User: The target is a bacterial cold shock domain-containing protein: MSKAKGSVKWFSRLKGYGFINPEDGGQEVFVHYTAIEGEGYRNLYEGDTVEYELVDRGRGPQAQNVTTRRSYSPESQ

The starting nanobody, numbered sequentially along its chain, is: EVQLLESGGGLVQAGDSLRLSCAASGRGVSTYDMGWFRQAPGKEREFVAAIIAGRDFTYYADSVKGRFTISRDNAKNTVYLQMNSLKPEDTAIYYCAAFDFAALFLDDFGEESGYWGQGTQVTVSS

Computed backbone of the complex, before any changes:
């Protein structure tokens, strides 16, 4: 399944959810922390670039298998 | 315990506007996400709009986007639903809810998953 792309509109660590702005400008996409892939980083930050699988179970679009496309080098210092 | 009381329903004609109010009380009421749901005769209760606690964010069902606006007055613990350009298909009992917004997207969401008012009738004639 091809993944959709977008940026994080906001994410609340306290509530465990937030919303993604789709790259194509469509409807905002709900994301729950349990849908975030990866160890130790079940959090998103406003503006993060993400890829996700789009699903809709009748109550609006939501993201599954969310990965951030943010990459960083190890600290050079 | 949260208690909710809706008001503002009535009989109107297509194209009219109505404003619903939901007076909320109880311990911790300001920490809940608030929303409006509706139930037409013979249909399941459906989501209409929500406003997220502690955040300037609102979310709407597609069928009401651009016509309905949810707002919240935290000083009065009151949530409003401004309904413009009403259509006969908007006819329903409208319920205010204090709930966890994420539950809408979880597999086991049910109407018993929050605090609910008794509802206010909105009837839109053609």
């Amino acid at each position: 399944m091809s993944k959709a792309k977008g940026s994080v509109k906001w994410f609340s660590r306290l509530k465990g959810y937030g919303f993604i702005n789709p790259e194509d400008g469509g409807q905002e996409v709900f994301v729950h922390y349990t849908a975030i892939e990866g160890e130790g980083y079940r959090n998103l930050y406003e503006g993060d670039t993400v890829e996700y699988e789009l699903v809709d179970r009748g109550r609006g679009p939501q993201a599954q298998n969310v990965t951030t496309r943010r990459s960083y080098s190890p600290e050079s210092q | 315990e949260v208690q909710l009381l809706e008001s503002g329903g009535g009989l109107v004609q297509a194209g009219d506007s109505l404003r619903l109010s939901c007076a909320a009380s109880g311990r911790g009421v300001s920490t809940y996400d608030m929303g409006w749901f509706r139930q037409a005769p013979g249909k399941e209760r459906e989501f209409v709009a929500a406003i997220i606690a502690g955040r300037d964010f609102t979310y709407y069902a597609d069928s009401v986007k651009g016509r309905f606006t949810i707002s919240r007055d935290n000083a009065k613990n009151t949530v409003y639903l401004q309904m413009n350009s009403l259509k006969p298909e908007d006819t329903a009992i409208y319920y205010c809810a204090a709930f966890d917004f994420a539950a809408l997207f979880l597999d086991d969401f049910g109407e018993e998953s929050g605090y609910w008012g008794q509802g206010t009738q909105v009837t839109v004639s053609s």

Reply: Every structure and binding effect discussed here is computed rather than measured.

User: What does Y59R/A102S do? The binder's Y59, in CDR2, rests on target F19, and its A102, in CDR3, on target Y17 and F30.

Reply: It ranks far worse than the start, with no reliable pose. Charged and polar replacements may suit this aromatic surface poorly.

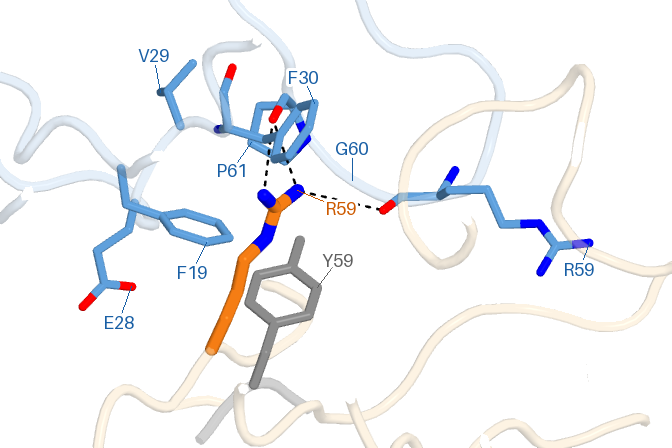
Y59R near target F19, E28 and F30, with the old side chain gray, the new one orange and target residues blue. Throughout, dashed lines are the polar contacts of just the one model drawn; the discussion ignores those that don't recur across predictions.

User: And F101I/F105L in CDR3? F101 touches target Y17, F19 and F30, while F105 touches target F30, G60 and Q62.

Reply: This variant is predicted to bind more weakly. I101 keeps only target Y17, while L105 meets target F30 and R59 and forms a backbone hydrogen bond with Q62. Despite gains in CDR2, the smaller side chains probably cover the aromatic patch less well.

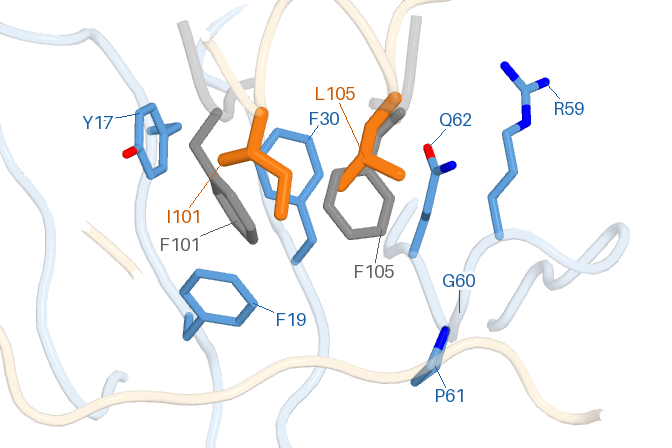
F101I/F105L beside target Y17, F19, F30 and Q62.

User: What about D33Y/A53L? In CDR1, D33 forms a salt bridge with target K15 and a hydrogen bond with target Y17. A53, in CDR2, grazes that lysine.

Reply: It is far less likely to bind, by the model, and has no dependable placement. Losing the charge pair is a plausible cause, as is crowding by leucine.

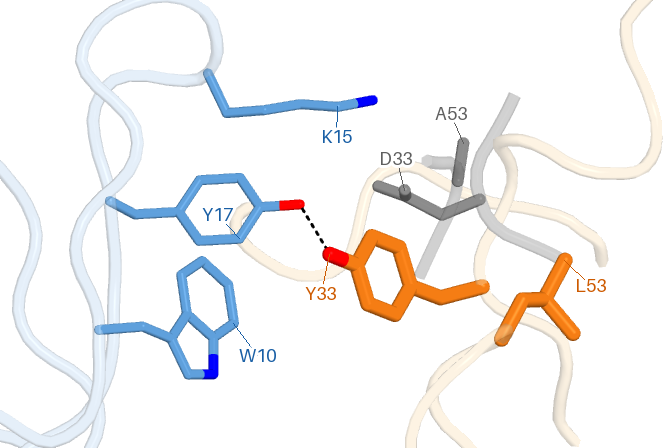
D33Y/A53L with target W10, K15 and Y17.

User: How does F101L/A102G fare? Both original residues contact target Y17 and F30, and F101 also reaches target F19.

Reply: It ranks much worse, and its pose is uncertain. Glycine removes a packing methyl group and may loosen the loop, though leucine could also contribute.

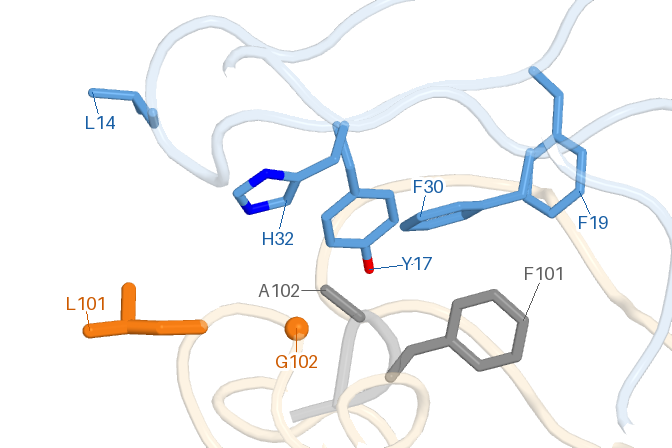
F101L/A102G laid onto the earlier design's pose, near target Y17, F19 and F30.

User: Take A53D/F105V. A53 just brushes target K15, and F105 lies against target F30, G60 and Q62.

Reply: The pair is predicted to be harmful, with no trustworthy pose. Valine may be too short to replace the ring, and any attraction between aspartate and target K15 seems insufficient to compensate.

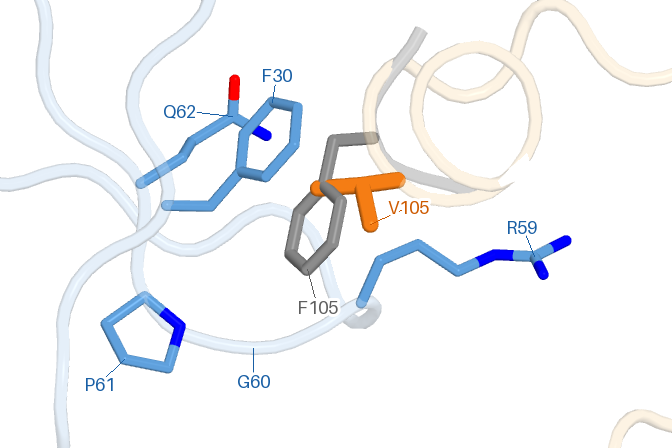
F105V beside target F30, G60 and Q62.

User: What happens with R55V/F57Y in CDR2? R55 leans on target W10, and F57 on target K9, W10 and F19.

Reply: It is predicted to bind more tightly and becomes the current lead. V55 packs against target W10 and K15, while Y57 keeps the old ring's contacts and adds a hydrogen bond to target E28. The backbones of binder A53 and L106 also bond to target K15 and R59, respectively. The added hydroxyl may help, as may removing a positive charge near a lysine.

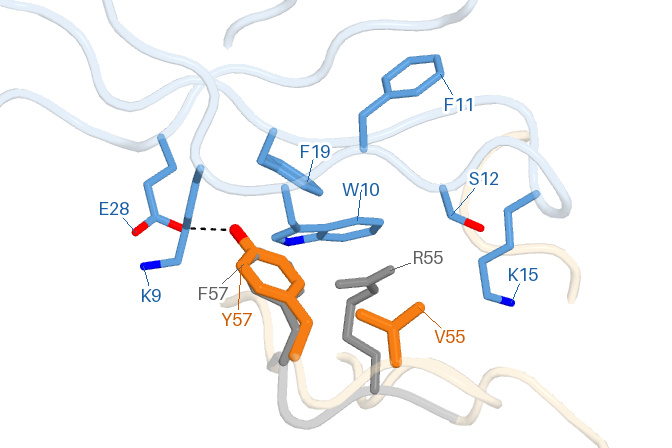
R55V/F57Y among target K9, W10, K15, F19 and E28.

User: On that lead, what about A102M/L104D? A102 sits against target Y17, and L104 touches target R59 and hydrogen-bonds to it through the backbone.

Reply: Binding is predicted to be far weaker, and no convincing pose emerges. Methionine may overfill a tight space, or aspartate may cost useful nonpolar contact despite the nearby arginine.

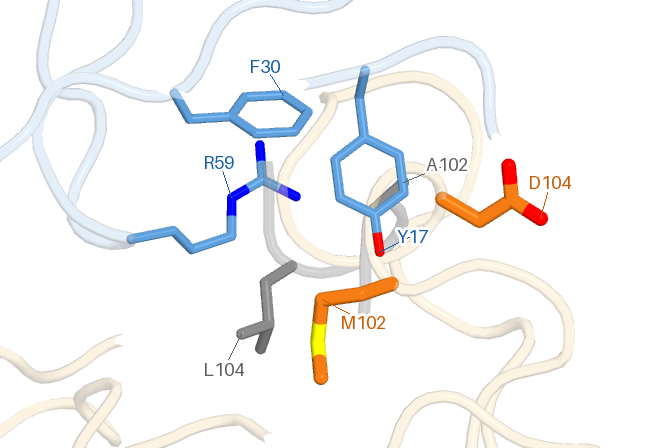
A102M/L104D with target Y17, F30 and R59.

User: And T31R/F101M? T31, in CDR1, has no stable target contact, while F101 spans target Y17, F19 and F30.

Reply: This ranks better and is now the current lead. R31 makes no lasting contact, and M101 touches only target Y17. Binder D33 regains its hydrogen bond to target Y17, and binder Y59 and L106 pick up target Q27 and H32. A salt bridge from binder D107 to target R57 disappears, as does the L106 backbone bond. Flexible methionine may let its neighbors settle, but the contacts do not clearly explain the gain.

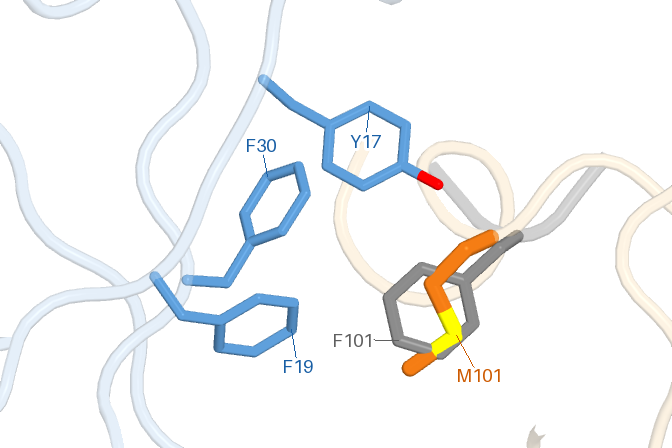
F101M facing target Y17, F19 and F30.

User: What does F105V/D107Y do in CDR3? F105 contacts target F30, G60 and Q62, and D107 only skims target R59.

Reply: It is predicted to be very harmful, leaving the pose unresolved. Valine again removes a ring, and losing an acid near the target's arginines may add to the cost.

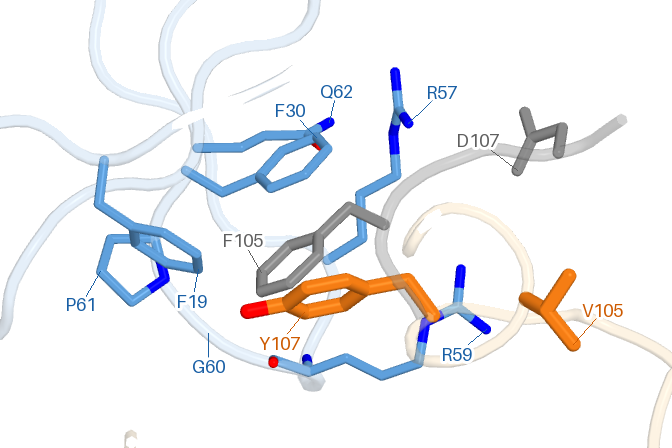
F105V/D107Y laid onto the earlier design's pose, near target F30, R57 and R59.

User: Suppose the pair is F105V/L106Y. F105 has those same contacts, and L106 nestles against target F30 and H32.

Reply: By the model, binding is much less likely, again without a reliable pose. A ring next door apparently cannot replace the one at binder position 105, and may itself crowd the site.

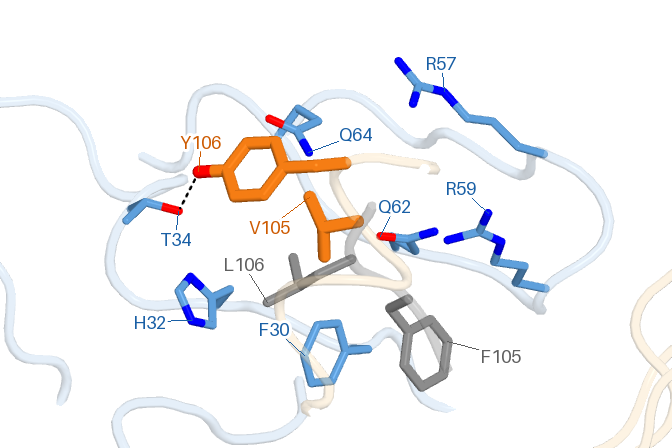
F105V/L106Y near target F30, H32 and Q62.

User: How about Y57H/F105L? Y57 touches target K9, W10, F19 and E28, hydrogen-bonding to the last. F105 still meets target F30, G60 and Q62.

Reply: It ranks far below the current lead. H57 keeps those partners and hydrogen-bonds to target K9, W10 and E28, while L105 sits much as it did before. However, binder V55 loses target K15, binder M101 loses target Y17, and binder D62 comes near the like-charged target D56. Extra hydrogen bonds seem not to offset the disturbed packing.

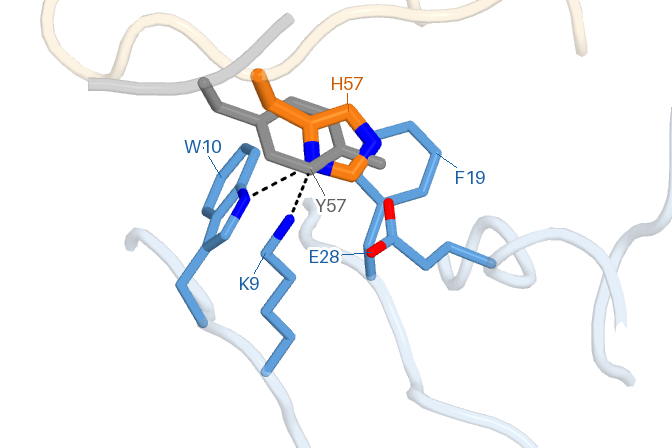
Y57H with target K9, W10, F19 and E28.

User: And D100E/F105Y? D100, in CDR3, lightly touches target Y17, and F105 rests on target F30, G60 and Q62.

Reply: Much weaker binding is predicted, with no settled pose. Both mutations are conservative, but the hydroxyl may lack room, or the longer acid may disturb the loop.

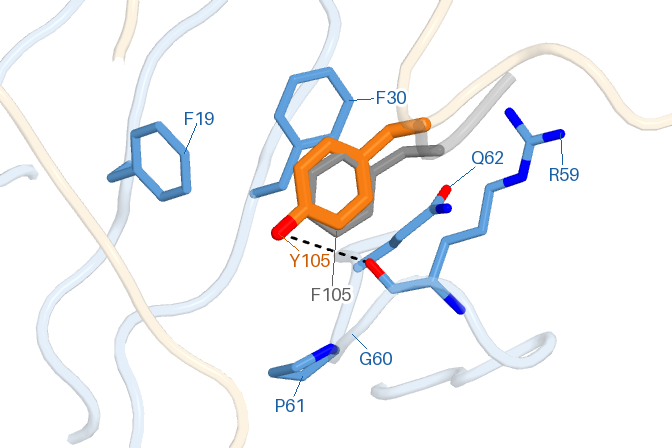
F105Y near target F19, F30, G60 and Q62.

User: What about D100N/L104Y? D100 has that faint contact with target Y17, and the L104 backbone hydrogen-bonds to target R59.

Reply: The pair is predicted to be helpful, making it the current lead. N100 has no persistent target contact, while Y104 keeps the backbone bond and packs against target R59. Aromatic rings pair well with arginine, which may explain the gain, though removing the acid could also matter.

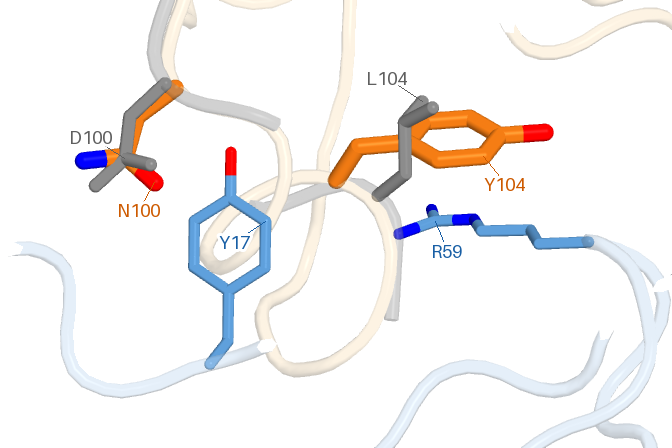
D100N/L104Y beside target Y17 and R59.

User: How does Y57E/Y59L compare? Y57 covers target K9, W10, F19 and E28, and Y59 covers target F19, Q27 and E28. They hydrogen-bond to E28 and Q27, respectively.

Reply: It ranks worse. E57 retains only target W10, and L59 only target F19. Both hydrogen bonds vanish, along with the one from binder Y60's backbone to target Q27. The tyrosines probably supply both broad packing and polar reach.

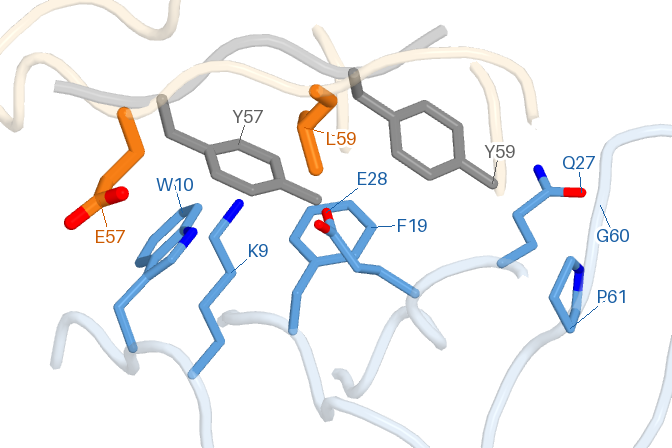
Y57E/Y59L among target W10, F19, Q27 and E28.

User: And Y59R/F105G? Y59 has those same partners, while F105 now touches target F19, F30 and G60, with a backbone bond to target Q62.

Reply: It is far less likely to bind, by the model, and no pose is dependable. Removing both rings probably leaves the target's aromatic patch poorly covered.

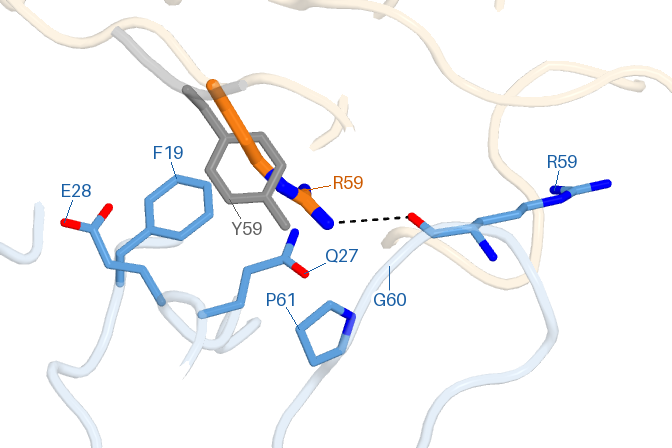
Y59R near target F19, Q27 and E28.

User: What of Y57W/Y59H? Both tyrosines touch target F19 and E28, with Y57 also on target K9 and W10, and Y59 on target Q27.

Reply: It is predicted to bind far more weakly. W57 contacts target W10 and S12, while H59 touches target F19 and hydrogen-bonds to target E28. Binder K65 and D107 gain salt bridges to target E28 and R59, but binder V55 loses target W10 and K15. Ring shape seems to matter beyond aromatic character.

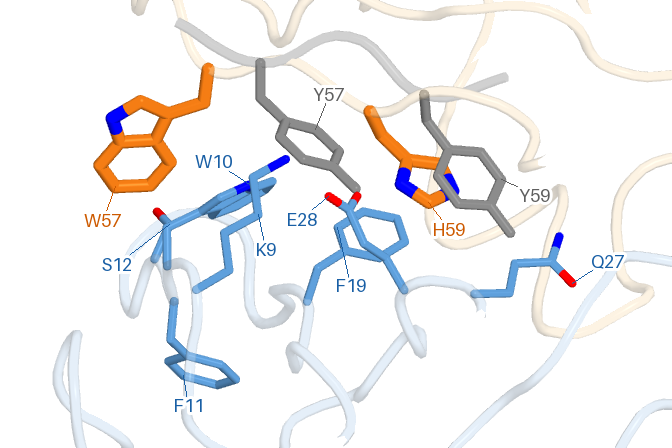
Y57W/Y59H with target W10, S12, F19 and E28.

User: Which design comes out best?

Reply: The one carrying T31R/R55V/F57Y/D100N/F101M/L104Y ranks far better than the start and has a confidently predicted interface: EVQLLESGGGLVQAGDSLRLSCAASGRGVSRYDMGWFRQAPGKEREFVAAIIAGVDYTYYADSVKGRFTISRDNAKNTVYLQMNSLKPEDTAIYYCAAFNMAAYFLDDFGEESGYWGQGTQVTVSS

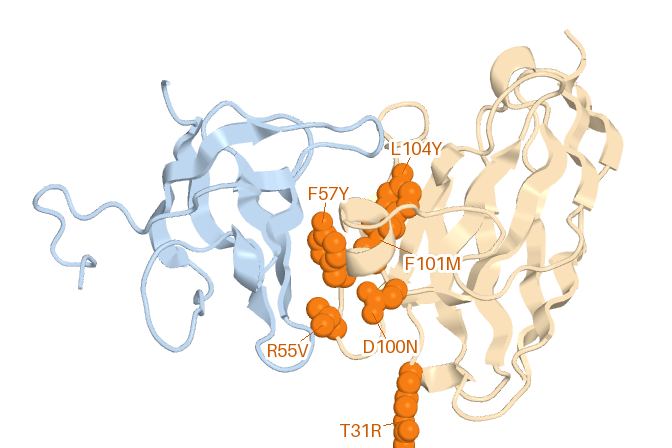
The final complex, with the target pale blue, the binder pale orange and side chains that differ from the start as orange spheres.

User: What does this target want from a binder?

Reply: The predictions favor close coverage of the target's aromatic W10, Y17, F19 and F30, with polar contacts around the edge. In CDR2, that means nonpolar I52 and V55 against target W10 and K15, and tyrosines at 57 and 59 reaching target E28 and Q27. Binder D33 supplies the charge partner for target K15.

In CDR3, they favor flexible M101, small A102, F105 and L106 over the aromatic patch, with Y104 against target R59, which the loop's backbone also holds through hydrogen bonds.

They argue against replacing binder F105, A102, D33 or either interface tyrosine in CDR2, and against trading packing for extra polar contacts. Because the mutations all come in pairs, each single-position preference remains an inference.